The target is a DUF309 domain-containing protein from Tautonia sociabilis, and the sequence used here may be one domain of it. The binder is a 78-residue minibinder. All structures and binding effects below are computed, with none measured by experiment.

Target sequence: MPPFTYIPGGPWPRPSLGAAGLLAGKSPRGEIPPIGEEHGASSPAFRLGVRLYNAGYYWEAHEAWETLWHAIGRTGPTADVLKGLITLAAAGVKVRQGQPRGVATHAGRAAVLFRASRERTGRDRLLGIDLVGLEAVALRVAARPPVGPGPEAGVVPGLLGPPIEPLSEE

Starting design: GPFDRDAFARRLMLRLIRAAAGLRERLRRRGGLSKPVEDAIQDRLADAVVELYTAASRGASRESLEREFRALRRRFRD

Backbone model:
């Protein structure tokens, strides 16, 4: 894995922030298949985001999951889980920027999204991931934003909590 | 009009995802797909995507990003 992750406002030039900037995305021209509610193992974009998130590449994880979120139409309980993951990854970027209020805001939003998906479906697991555990992680991060290395340091895994480990299908 | 680097990088990332999926399918057909091989393909894809966004974060031109993409895509040929 490369030694650095993208951190807006770091030593690298900012990417263009056109209509598809950090928080906004249009549906990609390319198509990726939708995913089922029970597991993410069949979705390369979902698995890519998990791999990047667990390794501390929070910007890149955000981009991968946002692309999938747009491809599935951005609505429904699976979309709420993806948006929660996207927002939690954004909190990771904010940790690297040294912006604890931004960390708390994004992590708090992620917790709401994970809870909303649980309440809407009556399920504690979607995409093979533990929504109860993710909500708990997000609430802890919101209440006590972690301190990470500044934007000039290399990538650091685990700034938000334990890795996300989706269950495979049986 | 102005070059939308983020949107272009996302489109190239989707093409890398498709290239990795193609490699996985070719290996599956030949009986060479196992859990470790599938994990290695996912790791290779993650590395390629990070390298792509690193180039984008440095303000790479459309042409430079396309060149980077073509080099990264070669990692998913047989």
């Amino acid at each position: 894995m490369p030694p650095f992750t993208y951190i807006p406002g770091g030593p690298w030039p900012r990417p263009s922030l056109g209509a598809a900037g950090l928080l906004a995305g249009k549906s990609p021209r390319g198509e990726i298949p939708p995913i089922g509610e029970e597991h993410g193992a069949s979705s390369p974009a979902f698995r890519l985001g998990v791999r990047l998130y667990n390794a501390g590449y929070y910007w890149e994880a955000h981009e991968a999951w946002e692309t999938l979120w747009h491809a599935i139409g951005r609505t429904g309980p699976t979309a709420d889980v993806l948006k929660g993951l996207i927002t939690l990854a954004a909190a990771g970027v904010k940790v690297r920027q040294g912006q604890p209020r931004g960390v708390a805001t994004h992590a708090g939003r992620a917790a709401v999204l994970f809870r909303a998906s649980r309440e809407r479906t009556g399920r504690d697991r979607l995409l093979g991931i533990d929504l109860v555990g993710l909500e708990a992680v997000a609430l802890r991060v919101a209440a006590r934003p972690p301190v990470g290395p500044g934007p000039e340091a290399g990538v650091v895994p685990g700034l938000l909590g334990p890795p996300i480990e989706p269950l495979s299908e049986e | 009009g102005p070059f939308d680097r983020d949107a272009f990088a996302r489109r190239l990332m989707l093409r890398l995802i498709r290239a990795a999926a193609g490699l996985r399918e070719r290996l599956r057909r030949r009986g060479g797909l196992s859990k470790p091989v599938e994990d290695a393909i996912q790791d290779r894809l993650a590395d390629a995507v990070v390298e792509l966004y690193t180039a984008a974060s440095r303000g790479a031109s459309r042409e430079s990003l396309e060149r980077e993409f073509r080099a990264l895509r070669r990692r998913f040929r047989d």

The starting design lays two helices against the target. On helix 1, binder R10 forms a salt bridge with target E63, while M13, L14 and I17 cover a helical surface made of target P44, A45, L48, E63, A64 and T67.

Helix 2 begins with two salt bridges, binder E38 to target R47 and binder D43 to target R51. Further along, binder L45 and V49 rest on target L48, and binder A46, D47 and V50 meet the target's N-terminal residues. Binder Y53 hydrogen-bonds to target E63, and binder S57 and R58 reach the target's loop residues Y6 and W12. Each round mutates the template, the best design so far.

## Round 1: position 7

The mutation is A to Q at position 7, in helix 1, where the alanine only grazes target A20. The variant is superior by the score and becomes the template.

Q7 has no lasting contact with the target, but the pose shifts: binder R10 now lies against target E66, and binder Y53 against target W59. The benefit seems to be indirect, through how the binder sits.

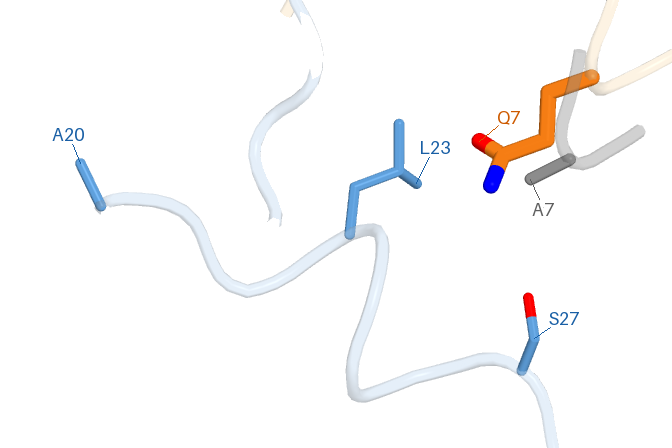
A to Q at position 7 near target A20, L23 and S27, with the old side chain gray, the new one orange and target residues blue. Dashes in these pictures mark polar contacts in a single prediction; only those that persist from model to model count as bonds in the text.

## Round 2: positions 5, 6 and 50

This round combines R to M at position 5, D to L at position 6 and V to P at position 50. In helix 1, R5 has no steady partner and D6 brushes target Y6, R14, W59 and E63. In helix 2, V50 sits against target P2 and Y57.

Predicted binding is much weaker, with no reliable pose, so the template stays. Proline in mid-helix is a natural suspect because it breaks backbone hydrogen bonding, but the three effects cannot be separated.

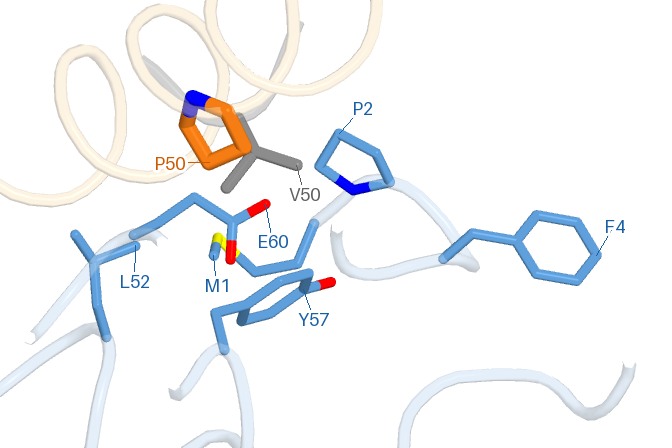
V to P at position 50, overlaid on the template's pose, with target M1, P2, F4, L52, Y57 and E60.

## Round 3: position 47

D becomes N at position 47, in helix 2, where the aspartate rests on target M1. Predicted binding is stronger, and N47 is carried forward.

The asparagine still rests on M1, in a shifted pose. It keeps the size and polarity of aspartate without the charge, which may suit a spot beside a nonpolar methionine side chain. No new contact accounts for the gain.

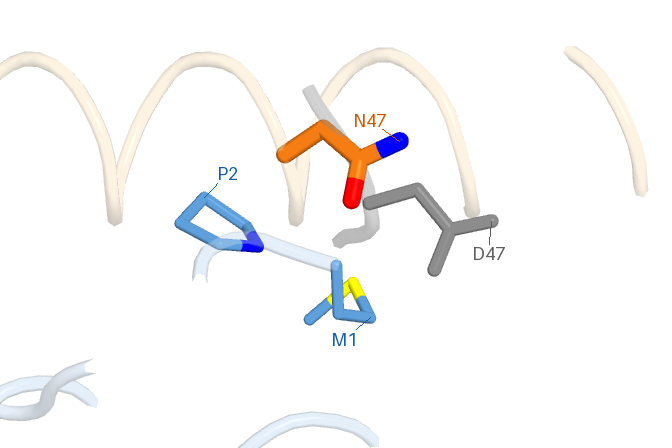
D to N at position 47 beside target M1 and P2.

## Round 4: position 6

Next comes D to W at position 6, replacing the aspartate that skims target Y6, R14, W59 and E63. By the score this variant is far inferior, and it is dropped.

The binder can no longer be placed with confidence. A large ring may be hard to accommodate here with the rest of the template unchanged.

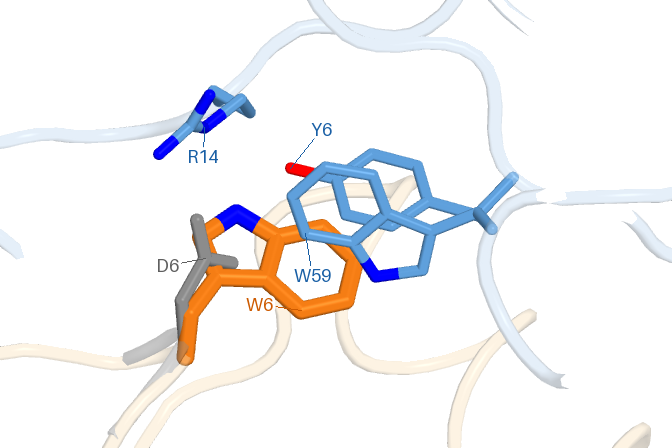
D to W at position 6, overlaid on the template's pose, with target Y6, R14 and W59.

## Round 5: positions 6, 21 and 47

D to W at position 6 is now joined by A to D at position 21 and N to D at position 47. D6 has the same light contacts, A21 in helix 1 has no regular partner, and N47 lies on target M1. The variant is about level with the template by the score and does not replace it.

In a shifted pose, W6 packs against target Y6, P15 and A19. D21 meets target P44 but is close to the like-charged E38, and D47 adds a hydrogen bond to the backbone of target M1. The tryptophan is evidently tolerated in this company, though either of the other mutations could be responsible.

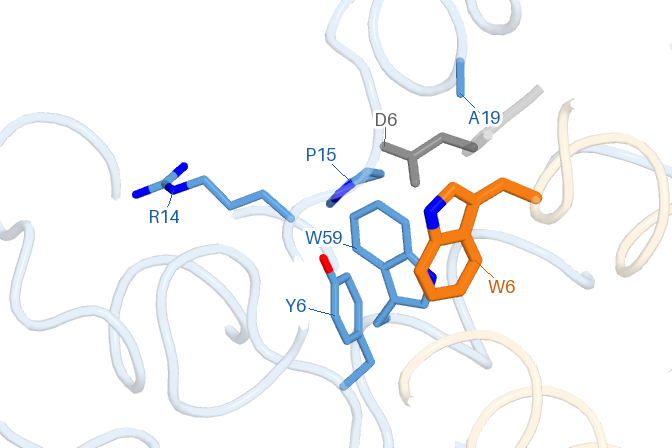
D to W at position 6 among target Y6, R14, P15, A19 and W59.

## Round 6: positions 15, 57 and 58

The mutations are R to T at position 15, S to W at position 57 and R to D at position 58. R15, in helix 1, lightly touches target P28 and E31. In helix 2, S57 sits on target Y6, and R58 grazes target W12 and P13.

Predicted binding is far weaker, and none of the three is kept. No dependable pose emerges. Tryptophan could crowd the target loop, and threonine and aspartate favor helices less than arginine does, but the cause is unresolved.

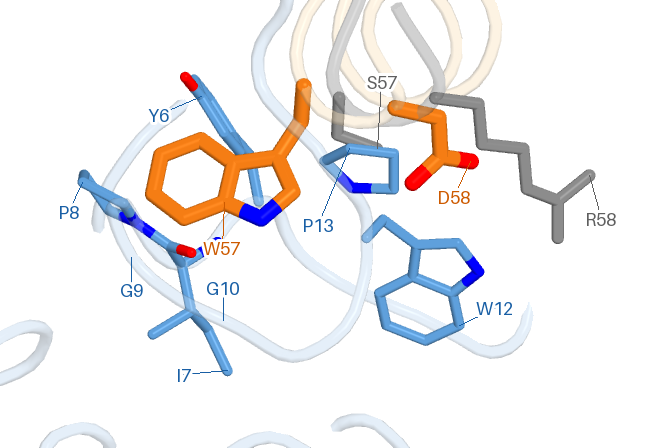
S to W at position 57 and R to D at position 58, overlaid on the template's pose, near target Y6, W12 and P13.

## Round 7: position 47

N to L at position 47 puts a nonpolar side chain where asparagine meets target M1. The result is far inferior by the score, and N47 stays.

The pose becomes uncertain. Leucine might seem a good partner for methionine, but this spot is also beside the target's exposed N-terminus, which may call for a polar group.

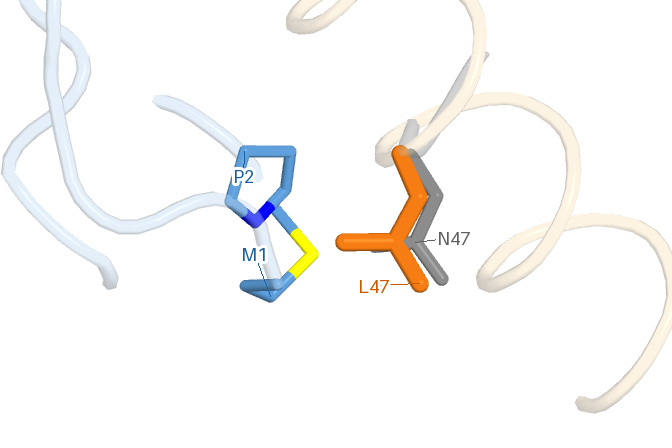
N to L at position 47, overlaid on the template's pose, with target M1 and P2.

## Round 8: position 51

E changes to K at position 51, in helix 2, where the glutamate makes only glancing contact with target P2. This gives much weaker predicted binding and is set aside.

There is no credible pose to inspect, and so small a contact does not explain the loss. The negative charge may matter, perhaps near the target's positive N-terminus or within the binder itself.

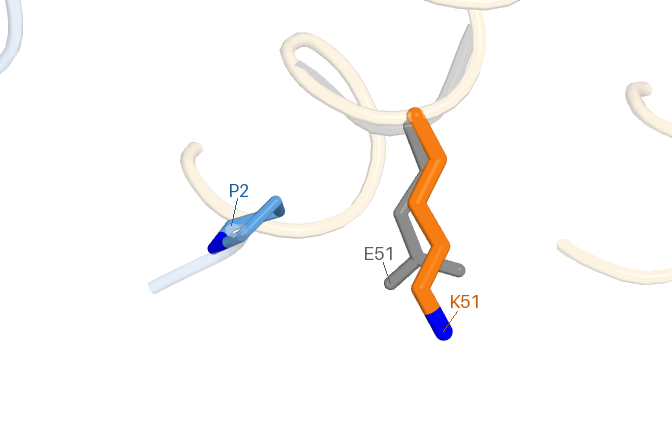
E to K at position 51, overlaid on the template's pose, with target P2.

## Round 9: position 50

V to A at position 50 trims the side chain that packs against target P2 and Y57. The template is far superior by the score and is retained.

The variant has no well-defined pose. Alanine suits helices, so the likely cost is lost nonpolar packing between the two target rings. The proline variant in round 2 also gave up this valine.

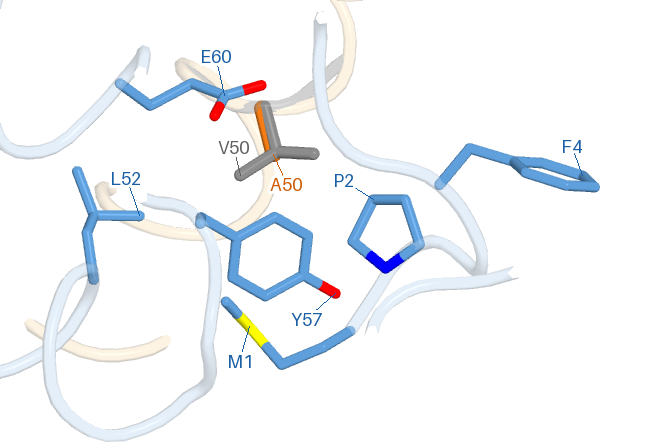
V to A at position 50, overlaid on the template's pose, with target M1, P2, F4, L52, Y57 and E60.

## Round 10: position 51

The mutation is E to Q at position 51, again replacing the glutamate at the edge of target P2. Predicted binding comes out far weaker, so E51 remains.

Once more the placement is unreliable. Glutamine has nearly the shape of glutamate, so this result and the lysine result together suggest that the negative charge is what counts, although no salt bridge to the target is seen.

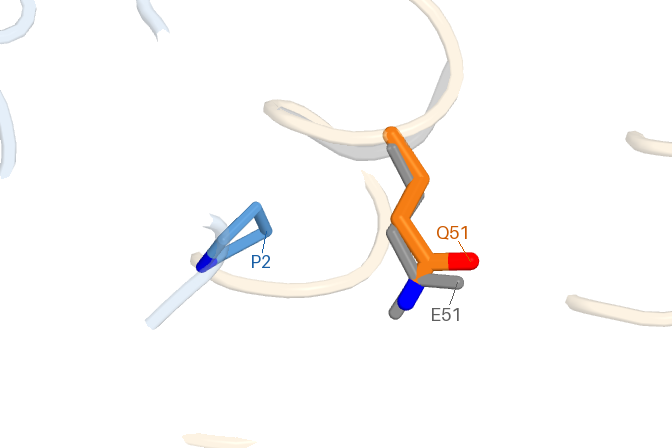
E to Q at position 51, overlaid on the template's pose, with target P2.

## Round 11: positions 5, 47 and 58

Here the mutations are R to W at position 5, N to R at position 47 and R to Y at position 58. In the current template, R5 lies on target P15 and hydrogen-bonds to its backbone. N47 contacts target M1, and R58 brushes target W12 and P13.

The combination is far inferior by the score and is discarded. It yields no trustworthy pose. Losing the R5 hydrogen bond or placing a long cation by the target's N-terminus could each contribute.

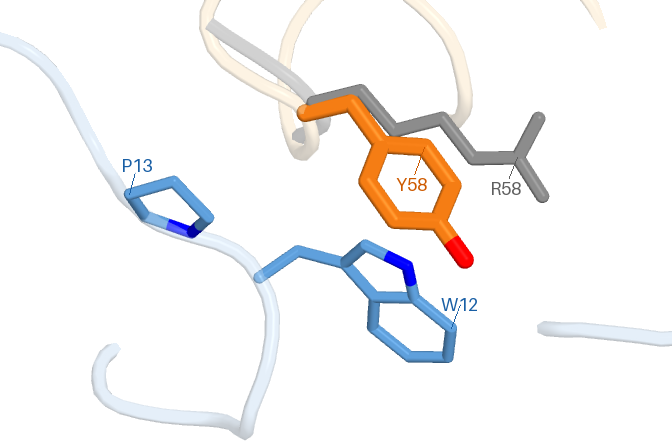
R to Y at position 58, overlaid on the template's pose, with target W12 and P13.

## Round 12: positions 24, 39 and 57

This variant carries R to P at position 24, D to P at position 39 and S to A at position 57. R24, in helix 1, has no steady target contact. D39, early in helix 2, just reaches target R47 and R51, and S57 rests on target Y6.

Binding is predicted to be much weaker, leaving the template as it is. The pose is undetermined. Two prolines could distort the helices, and the serine mutation cannot be judged apart from them.

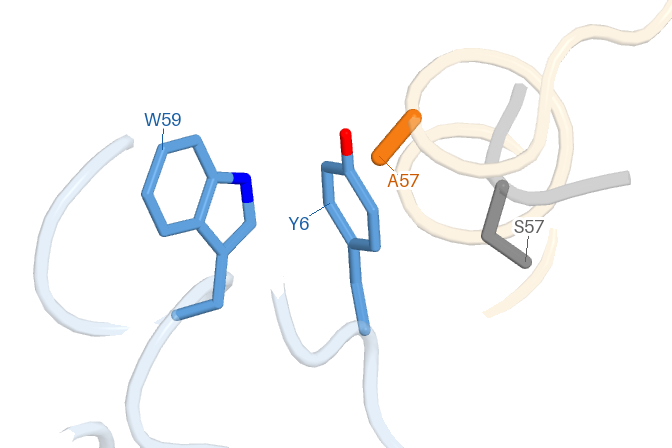
S to A at position 57, overlaid on the template's pose, with target Y6 and W59.

## Round 13: position 47

N to V at position 47 offers target M1 a short, branched side chain in place of asparagine. By the score it is greatly inferior, and it is not adopted.

No convincing pose is found. Valine is nonpolar like leucine, and the only residues that have supported a pose here are asparagine and aspartate. A small polar group seems to be preferred.

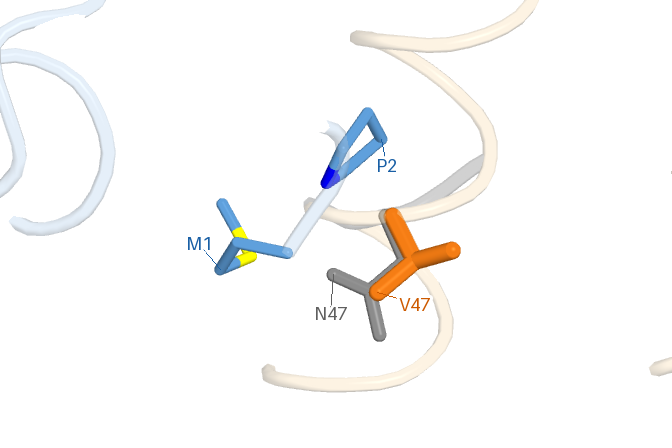
N to V at position 47, overlaid on the template's pose, with target M1 and P2.

## Round 14: position 39

D becomes S at position 39, removing an acid at the fringe of target R47 and R51. Far weaker predicted binding follows, and D39 is kept.

The binder has no settled position on the target. Charges attract over a distance, so the aspartate probably helps hold this end of helix 2 near the two arginines despite little direct contact.

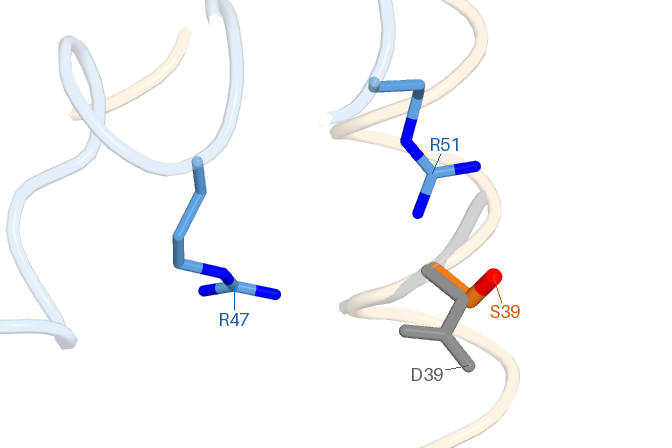
D to S at position 39, overlaid on the template's pose, with target R47 and R51.

## Round 15: position 10

R to E at position 10 reverses the charge of a helix 1 residue that forms salt bridges with target E63 and E66. The variant is far inferior by the score, so the arginine stays.

The model gives no clear pose. The likely reason is that two attractions become repulsions, with an acid now facing an acidic patch.

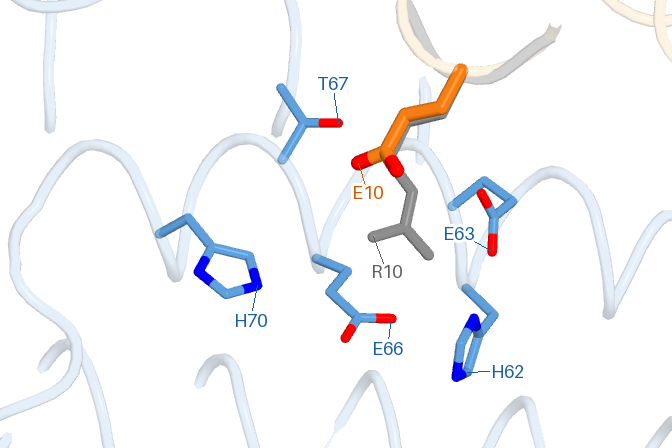
R to E at position 10, overlaid on the template's pose, with target H62, E63, E66, T67 and H70.

## Round 16: positions 8, 21 and 39

The round brings together F to H at position 8, A to Q at position 21 and D to S at position 39. F8, in helix 1, lies against target P28. A21 has no stable contact, and D39 borders target R47 and R51.

Predicted binding is again much weaker, and the template holds. No pose can be trusted. The mutation at position 39 did as badly alone, so this says little about the other two.

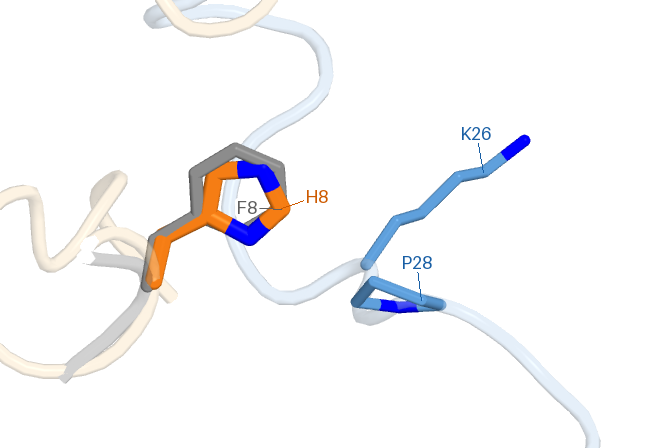
F to H at position 8, overlaid on the template's pose, with target K26 and P28.

## Round 17: positions 6, 21 and 38

D to W at position 6 and A to D at position 21 are combined with E to D at position 38. D6 skims target Y6, R14, W59 and E63, and A21 has no steady partner. E38, in helix 2, by now only grazes target R47. The variant is superior by the score, and all three mutations enter the template.

The pose shifts, with W6 against target Y6 and D21 just touching target P44. Binder D38 and D39 both form salt bridges with target R47, and binder V49 regains its packing on target L48. The shorter acid may fit R47 better and ease the repulsion with D21 suggested by round 5. That variant also differed at position 47, however, so no single mutation can take the credit.

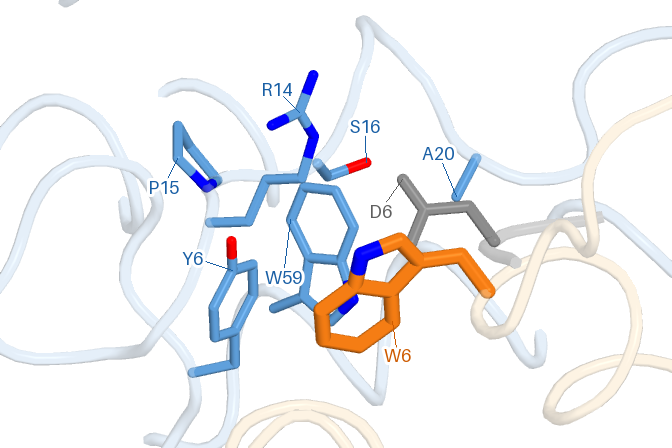
D to W at position 6 among target Y6, R14, P15, S16, A20 and W59.

## The final design

The best design overall is the round 17 variant, which differs from the start by W6, Q7, D21, D38 and N47. It is far superior to the starting design by the score, and its interface is predicted with confidence.

Final sequence: GPFDRWQFARRLMLRLIRAADGLRERLRRRGGLSKPVDDAIQDRLANAVVELYTAASRGASRESLEREFRALRRRFRD

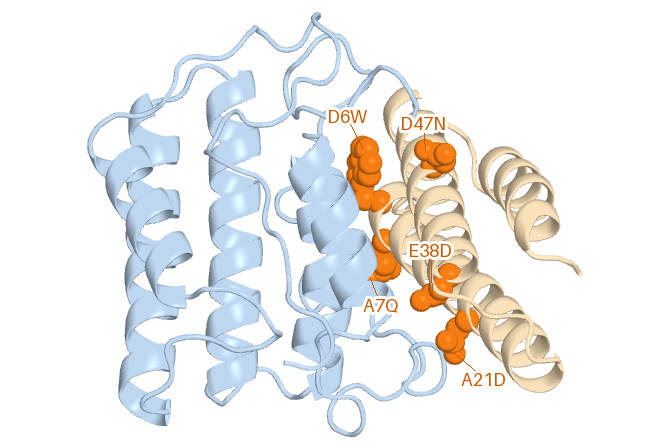
The final complex, with the target pale blue, the binder pale orange and side chains that differ from the start as orange spheres.

## What this target wants

The predictions favor matching charges at two patches. Target E63 and E66 call for a positive side chain at binder position 10, and binder Y53 adds a hydrogen bond to E63 while packing on target W59 and E60. Target R47 and R51 call for acids, supplied by binder D38, D39 and D43. Binder R24 ends up close to target R47, a possible repulsion.

Between the patches, the modelled interface is largely nonpolar. Binder I17, L45 and V49 surround target L48, while binder M13 and L14 cover target A64 and T67, though none of these was mutated. At the target's N-terminus, the predictions favor valine at binder position 50, a small polar residue at 47, preferably asparagine, and glutamate at 51. Binder W6 and S57 both meet target Y6, but the tryptophan is favored only with accompanying mutations.

The predictions argue against reversing the charge at position 10, removing the acid at 39 or 51, shrinking position 50 and making 47 nonpolar. Prolines within the helices also look risky, although they were tried only in combinations. A residue with little direct contact is not necessarily free to change.